# Mutations in a helical minibinder against NusG

The binder covers a surface of the transcriptional antiterminator NusG, from a Spirochaetota bacterium, where two helices and their adjoining loops present leucines and a proline among charged side chains. All structures are predicted, and every effect comes from comparing modelled interfaces, without measurement.

Target sequence: MSIYVLQVITGKELEARKRLELLELCSGERIIFPRREMIQRKKGRRYKKVQPLFPGYLFLETSELTDELIHDASRCPNIIHFLPDNRRIQPVSEDDEKLLKPFLRDDGFTPLVHIKFNENDRVIILEGPLKGQEGLILKVDRRRRRLRVKLNLYETGHLIDFGYRDLGVTPK

Starting binder, 65 residues: DKEDEEILERFFEIMVAVLAIIDELGKRTGNKAEARKLRKKVARFLFDLTYELAKLIEARRARQQ

Co-folded model of the target and the binder:
């Protein structure tokens, strides 16, 4: 199984996925729109909000990228092309796949990250796709309850904020 | 624009309905393998038609510019 990326019109990712899913995918093929939960504060209230990990991108997990699939995808109105280009389609690199694949589980949904802080005020991730990847955390925003993480896709670094819930420390 | 999106969305609903009919006939007749083959052909055609509809919308927008 390899992971390929489709660039789509930003904001039309779920519509593009619905259209592609009509193309009765072969065994084990999946179209994933990865997204994560965050806490957003607006006018003094806190809301859970779901945002894309990579706006304008869909991920296709398949054992084979057939000419039929490429042709049919190119006919969808919200699809721009495969990355890097329809003439030179390349799967996500092995290194990037290793970091991204946990985020493609559970239909691509990442809930609030469950964490604790150790005695040196360092974040320990208790479960989920970032567990064991604390070294990818660039910043912790305790006021907004966000972890800033760098994820790479096709040699481009993406800075992504994840919402978190502190489960190991009594609130101060 | 809003009206163009509505046309493409209405066509998408028609596509879903057509493919669902093929699936239902396959179940009713016991010809699931043949229905699957037909579904694939029809889906291909409907996607090609979606592309042509989008081109008509693009051409109209170009004339309005």
């Amino acid at each position: 199984m390899s992971i390929y990326v489709l660039q789509v019109i930003t904001g039309k990712e779920l519509e593009a996925r619905k259209r592609l899913e009509l193309l009765e995918l072969c065994s084990g093929e999946r179209i994933i729109f990865p997204r994560r939960e965050m806490i957003q504060r607006k006018k003094g209230r806190r809301y859970k909000k779901v945002q894309p990990l990579f706006p304008g991108y869909l991920f296709l997990e398949t054992s084979e990228l057939t000419d039929e699939l490429i042709h049919d995808a190119s006919r969808c109105p919200n699809i721009i092309h495969f990355l890097p280009d329809n003439r030179r389609i390349q799967p996500v690199s092995e290194d990037d796949e290793k970091l991204l694949k946990p985020f493609l589980r559970d239909d691509g949904f990442t809930p609030l990250v469950h964490i604790k802080f150790n005695e040196n005020d360092r974040v320990i991730i208790l479960e989920g796709p970032l567990k064991g990847q604390e070294g990818l955390i660039l910043k912790v925003d305790r006021r907004r309850r966000r972890l800033r993480v760098k994820l790479n896709l096709y040699e481009t670094g993406h800075l992504i904020d994840f919402g978190y819930r502190d489960l190991g420390v009594t609130p101060k | 624009d809003k009206e163009d999106e509505e046309i493409l969305e209405r066509f998408f609903e028609i596509m879903v309905a057509v493919l669902a009919i093929i699936d239902e006939l396959g179940k009713r007749t016991g010809n699931k393998a043949e229905a699957r083959k037909l579904r694939k052909k029809v889906a291909r055609f409907l996607f090609d038609l979606t592309y042509e509809l989008a081109k008509l919308i693009e051409a109209r927008r170009a004339r309005q510019q």

Each candidate is compared with the parent sequence, the best design up to that point.

## Tyr51Ile

The predicted effect of Tyr51Ile is neutral, and the parent sequence stays. Either side chain, on the binder's second helix, rests against target Arg75, suggesting that this contact needs no aromatic ring.

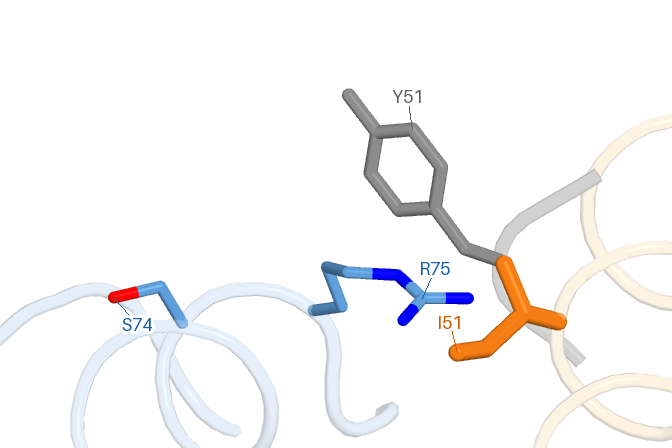
Tyr51Ile beside target Ser74 and Arg75, with the old side chain gray, the new one orange and target residues blue. Throughout, dashed lines are the polar contacts of just the one model drawn; the description keeps to bonds found in a majority of the models.

## Arg36Leu and Tyr51Arg

With Arg36Leu and Tyr51Arg, the candidate is predicted to bind more weakly. Binder Arg36 only grazes target Glu24, while Tyr51 lies against target Arg75, which could repel an incoming arginine. The candidate cannot be placed reliably, so this remains conjecture.

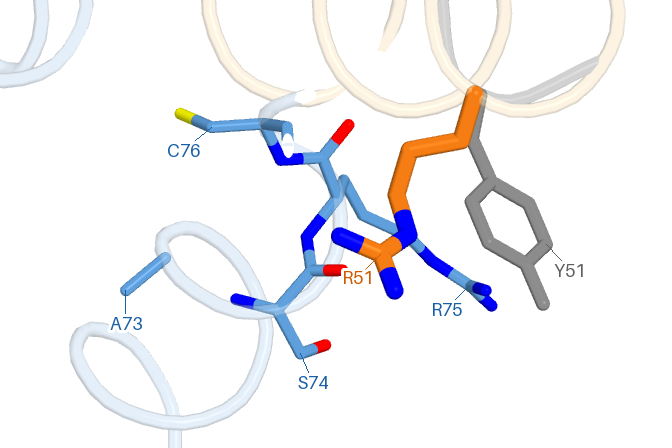
Tyr51Arg, overlaid on the earlier pose, near target Arg75 and Cys76.

## Val16Ala and Tyr51Ile

The modelled interface improves with Val16Ala and Tyr51Ile, and both are carried forward. Shortening first-helix Val16 removes its contact with target Leu22, while Ile51 keeps the contact with target Arg75. The binder shifts, its Phe12 reaching target Glu15 and its Arg44 pairing with target Glu68. Since Tyr51Ile alone is neutral, the alanine probably contributes, perhaps by letting the helices settle differently.

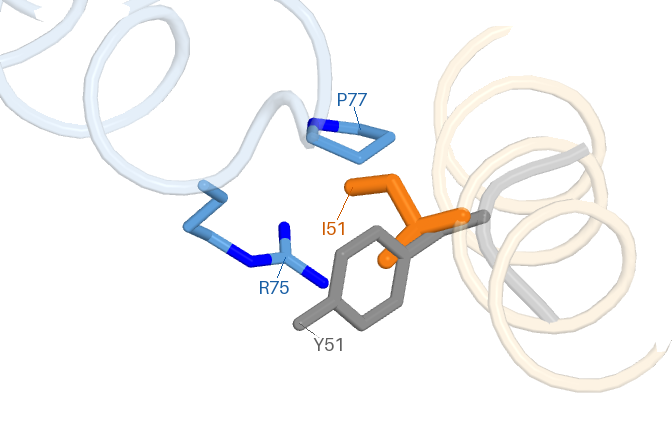
Tyr51Ile near target Arg75 and Pro77, with the old binder overlaid on the new pose.

## Met15Trp and Phe47Trp

Met15Trp with Phe47Trp has a strongly negative predicted effect. In the parent sequence, Met15 touches target Leu22, and second-helix Phe47 sits among target Arg19, Leu23, Asp72 and Cys76. Either tryptophan may be too bulky, though the resulting arrangement is uncertain.

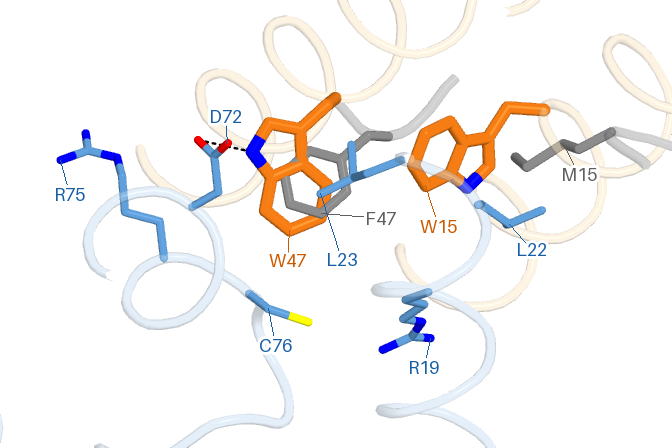
Phe47Trp and Met15Trp with target Arg19, Leu22, Leu23 and Cys76.

## Ile51Glu

Ile51Glu is predicted to bind much more weakly. Although glutamate might pair with target Arg75, no dependable binding geometry emerges. The isoleucine's nonpolar contact with that arginine appears more useful than an opposite charge.

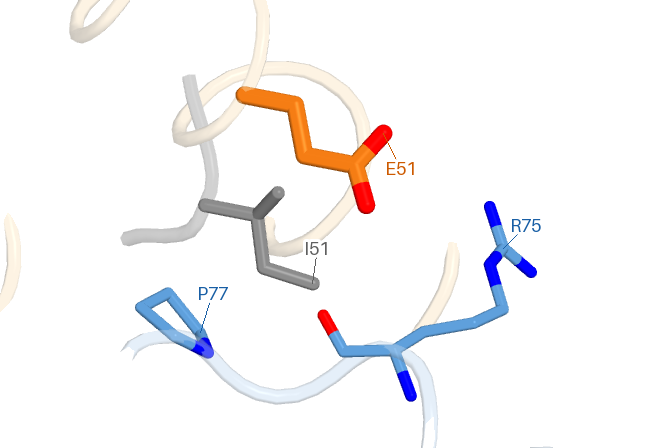
Ile51Glu beside target Arg75 and Pro77.

## Phe12Glu and Ala54Thr

The modelled interface deteriorates sharply with Phe12Glu and Ala54Thr. Binder Phe12 spans target Glu15, Lys18, Arg19 and Leu22, and Ala54 meets target Pro77. Losing the ring or crowding the proline could each explain why the candidate finds no clear position.

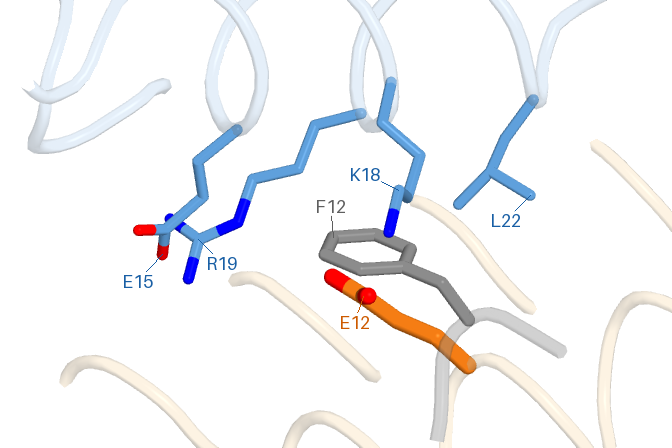
Phe12Glu with target Glu15, Lys18, Arg19 and Leu22.

## Leu8His and Phe47Lys

For Leu8His with Phe47Lys, the predicted effect is strongly negative. Binder Leu8 only brushes target Glu15, whereas lysine at 47 would bring charge against target Leu23 and Arg19. That makes the lysine the likelier cause, although the mutations are not separated and the placement is unreliable.

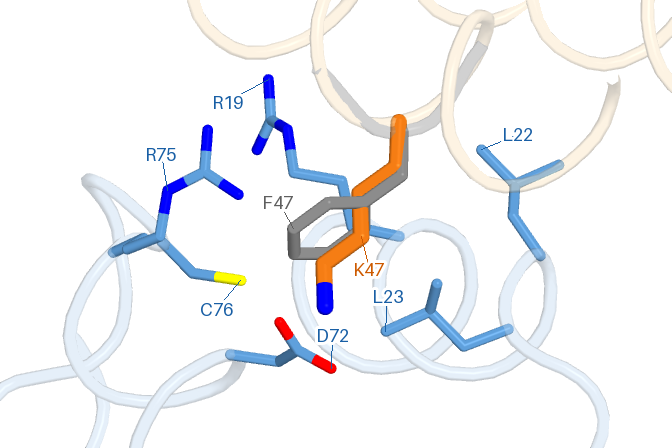
Phe47Lys, overlaid on the earlier pose, among target Arg19, Leu23, Asp72 and Cys76.

## Phe47Leu

Phe47Leu is predicted to bind more weakly, with no well-defined complex. Leucine preserves hydrophobicity but probably cannot fill the space between target Arg19, Leu23, Asp72 and Cys76 as the flat ring does.

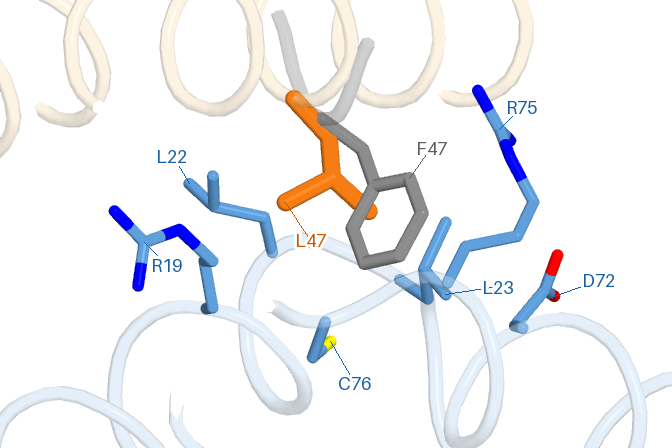
Phe47Leu, overlaid on the earlier pose, among target Arg19, Leu23, Asp72 and Cys76.

## Glu5Asp and Ala43Glu

Glu5Asp and Ala43Glu make the modelled interface deteriorate greatly. The shorter acid may miss the salt bridge that binder Glu5 forms with target Lys12. Replacing Ala43, which skims target Leu22, could also put charge near target Glu24. Without a trustworthy structure, neither explanation is established.

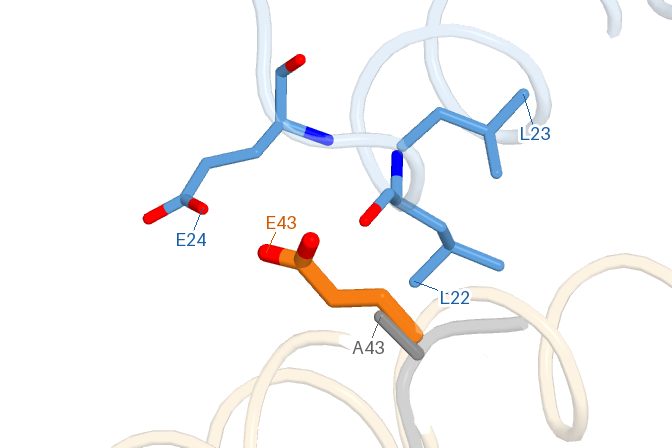
Ala43Glu, overlaid on the earlier pose, near target Leu22, Leu23 and Glu24.

## Arg36Glu and Thr50Tyr

Much weaker binding is predicted for Arg36Glu with Thr50Tyr, and the binder's position becomes unclear. The charge reversal forfeits a salt bridge with target Glu24. The tyrosine replaces a compact threonine that hydrogen-bonds to target Arg19 and may not fit there.

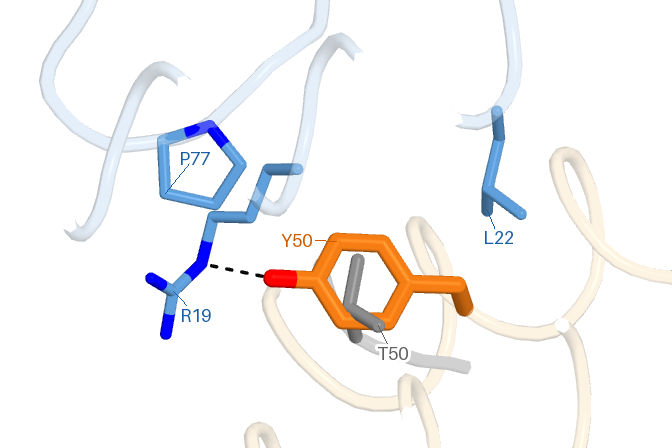
Thr50Tyr near target Arg19, Leu22 and Pro77.

## Leu46Trp and Thr50Tyr

The predicted effect of Leu46Trp with Thr50Tyr is negative, and the docking is uncertain. Binder Leu46 has only marginal contact with target Leu22. Both candidates carrying Tyr50 fare poorly, consistent with limited room beside target Arg19, though neither isolates that mutation.

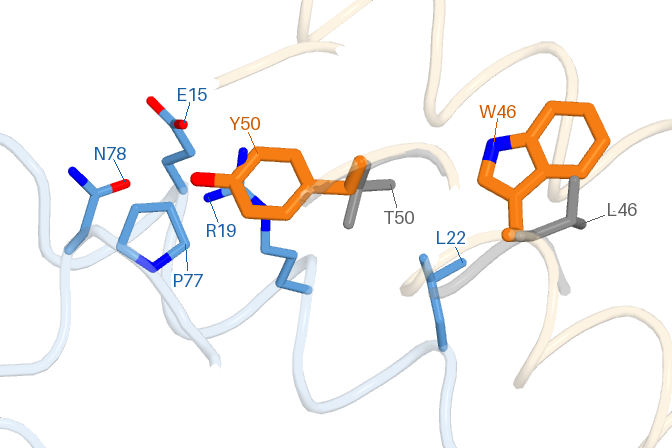
Thr50Tyr and Leu46Trp, overlaid on the earlier pose, near target Arg19, Leu22 and Pro77.

## Phe47Tyr

The modelled interface deteriorates with Phe47Tyr. The ring still touches target Arg19, Leu23 and Asp72, exchanges Cys76 for Leu20, and adds a hydrogen bond to the Asp72 backbone. That bond may not repay the cost of burying a hydroxyl group.

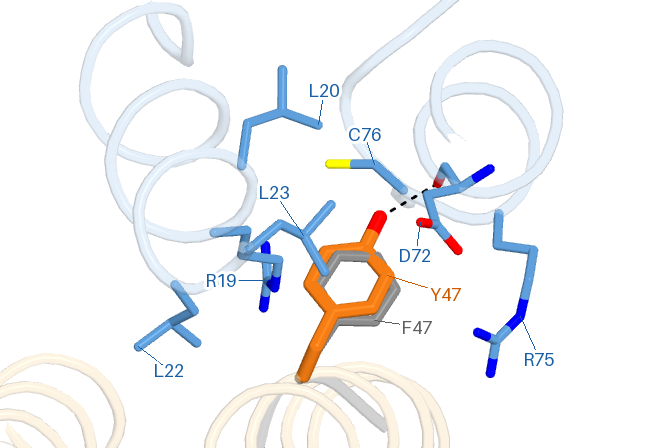
Phe47Tyr among target Arg19, Leu20, Leu23, Asp72 and Cys76.

## Thr50Ser

Thr50Ser is predicted to bind more tightly and becomes the parent sequence. Serine retains the threonine's packing and hydrogen bonds with target Arg19, while binder Glu5 loses its salt bridge with target Lys12. These contacts do not explain the gain; dropping a methyl group may ease a close fit.

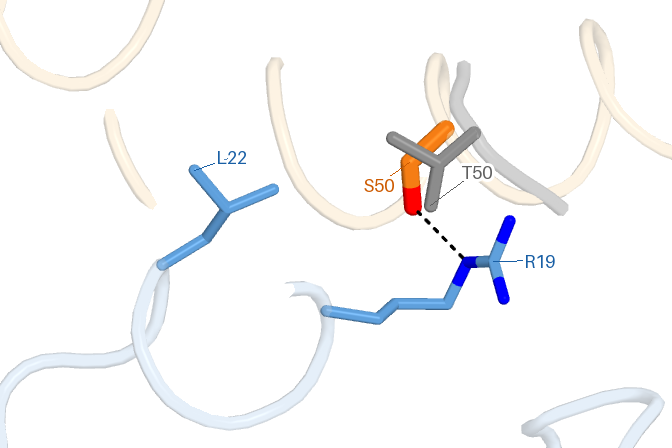
Thr50Ser beside target Arg19 and Leu22.

## Leu8Tyr and Phe12Glu

Leu8Tyr with Phe12Glu has a negative predicted effect. Binder position 8 stays peripheral. Glu12 forms a salt bridge with target Lys18 but gives up the ring's contacts with target Arg19 and Leu22, and binder Ser50 loses part of its hold on that arginine. The charge pair seems a poor substitute for broad packing.

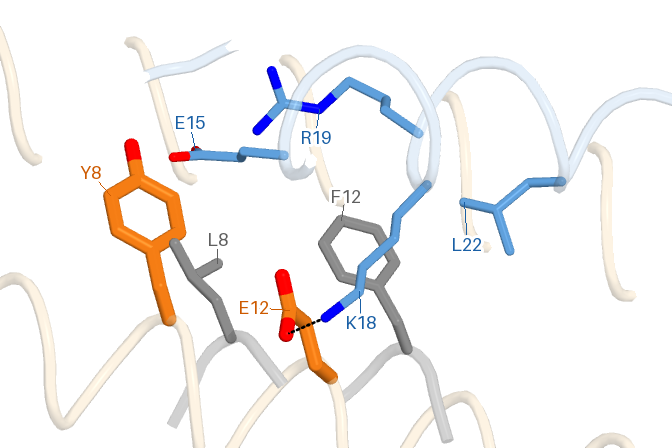
Phe12Glu and Leu8Tyr with target Glu15, Lys18, Arg19 and Leu22.

## Ile51Glu and Ala54Glu

With Ile51Glu and Ala54Glu, the modelled interface deteriorates severely. Position 51 moves from target Arg75 to Pro77, and position 54 leaves that proline for a salt bridge with target Arg19. The binder shifts, separating its Phe12 from target Leu22 and its Arg44 and Phe47 from target Asp72. Ile51Glu is already unfavorable alone and may account for much of the loss.

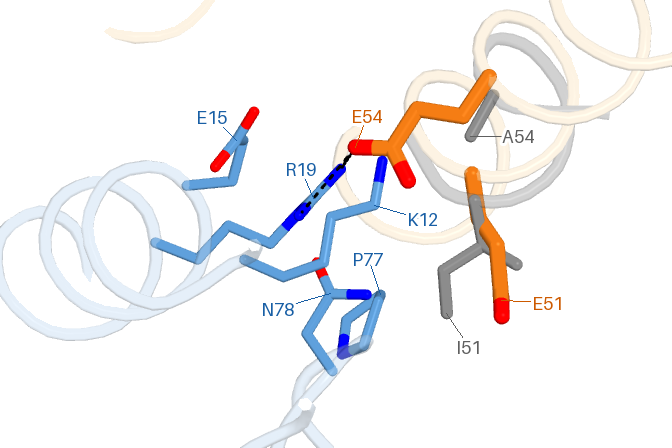
Ala54Glu and Ile51Glu near target Arg19 and Pro77, with the old binder overlaid on the new pose.

## Phe45Lys and Ser50Asp

The candidate carrying Phe45Lys and Ser50Asp is predicted to bind far more weakly. Asp50 replaces the serine's hydrogen bonds to target Arg19 with a salt bridge, and binder Phe47 loses target Asp72. Position 45 makes no consistent target contact in either form, but lysine could disturb the binder's own packing, so the cause is unresolved.

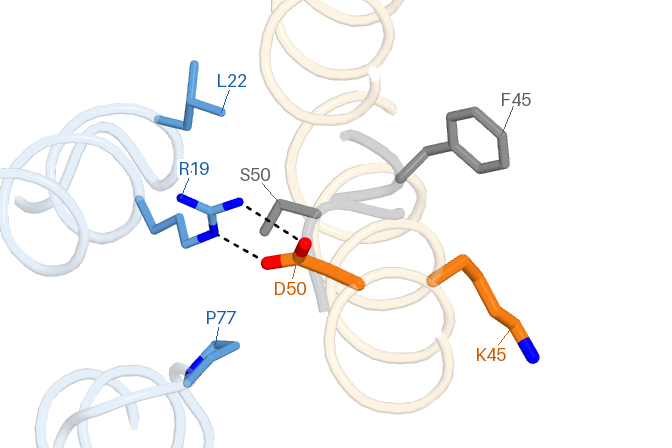
Ser50Asp and Phe45Lys with target Arg19, Leu22 and Pro77.

## Glu9Tyr and Met15Ala

The predicted effect of Glu9Tyr with Met15Ala is positive, and both enter the parent sequence. On the first helix, Tyr9 trades a salt bridge with target Lys18 for packing against target Leu14, Glu15 and Lys18, plus a hydrogen bond to the Glu15 backbone. Ala15 largely withdraws from target Leu22, and binder Glu5 regains target Lys12. The ring's wider coverage plausibly helps, but neither mutation is tested alone.

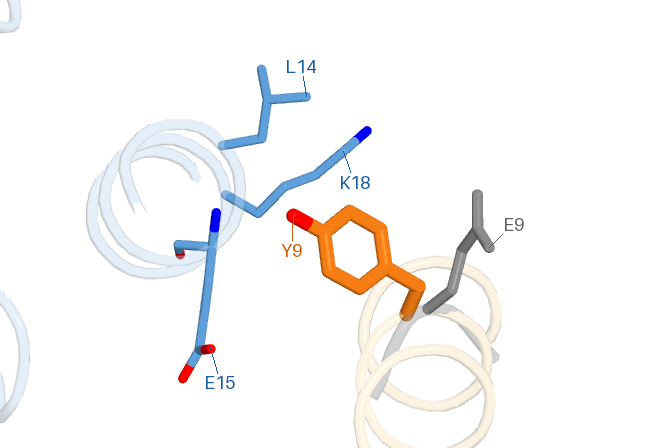
Glu9Tyr against target Leu14, Glu15 and Lys18.

## Ile51Tyr

Ile51Tyr is predicted to bind much more weakly. The restored tyrosine contacts target Pro77 instead of Arg75. The two residues are interchangeable in the starting design, so the intervening mutations and shifted pose may leave the ring less well accommodated.

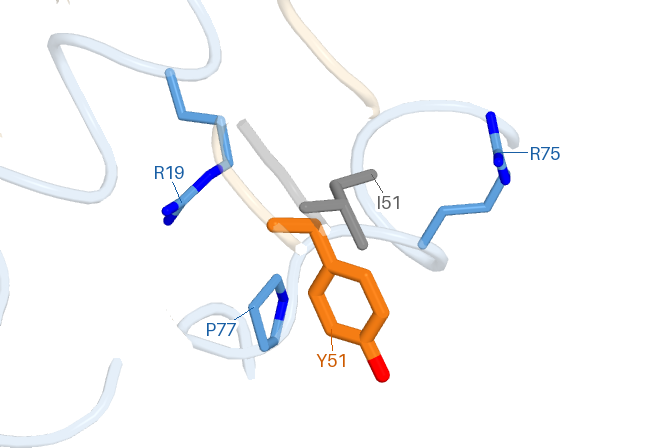
Ile51Tyr near target Arg19, Arg75 and Pro77.

## What the predictions favor

The best design carries Glu9Tyr, Met15Ala, Val16Ala, Thr50Ser and Tyr51Ile. Its modelled interface is confidently placed and greatly improved over the start.

Final binder: DKEDEEILYRFFEIAAAVLAIIDELGKRTGNKAEARKLRKKVARFLFDLSIELAKLIEARRARQQ

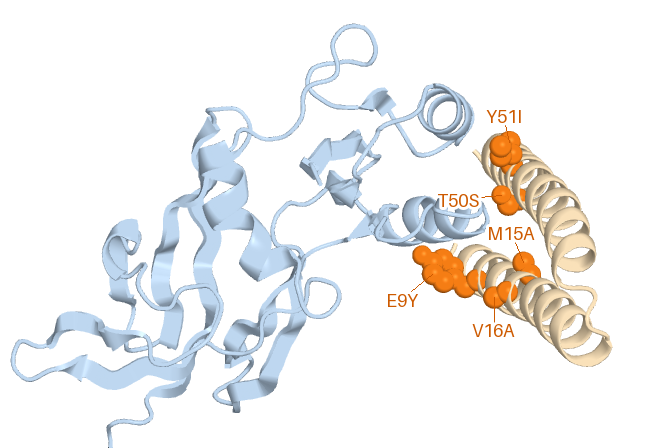
The final complex, with the target pale blue, the binder pale orange and side chains that differ from the start as orange spheres.

On the first helix, the predictions favor aromatic rings at binder positions 9 and 12, covering the target helix from Leu14 to Leu22. Alanines suit positions 15 and 16, although each is tested only with another mutation.

On the second helix, the clearest preference is phenylalanine at 47, against target Arg19, Leu23, Asp72 and Cys76; leucine and tyrosine both do worse. Position 50 favors a small hydroxyl-bearing side chain beside target Arg19, and position 51 favors isoleucine against target Arg75 in the final arrangement. Binder Ala54 remains against target Pro77.

Salt bridges surround this core, joining binder Glu5 to target Lys12, binder Arg36 to target Glu24, binder Arg44 to target Glu68 and Asp72, and binder Asp48 to target Arg75. Their individual contributions are untested.

The predictions argue against extra bulk at binder positions 47 and 50, and against acids at 12, 50 and 51, though several of these changes appear only in pairs. The target's lysines and arginines offer packing surfaces as well as charges, and exchanging close, uncharged contacts for salt bridges repeatedly accompanies weaker predicted binding.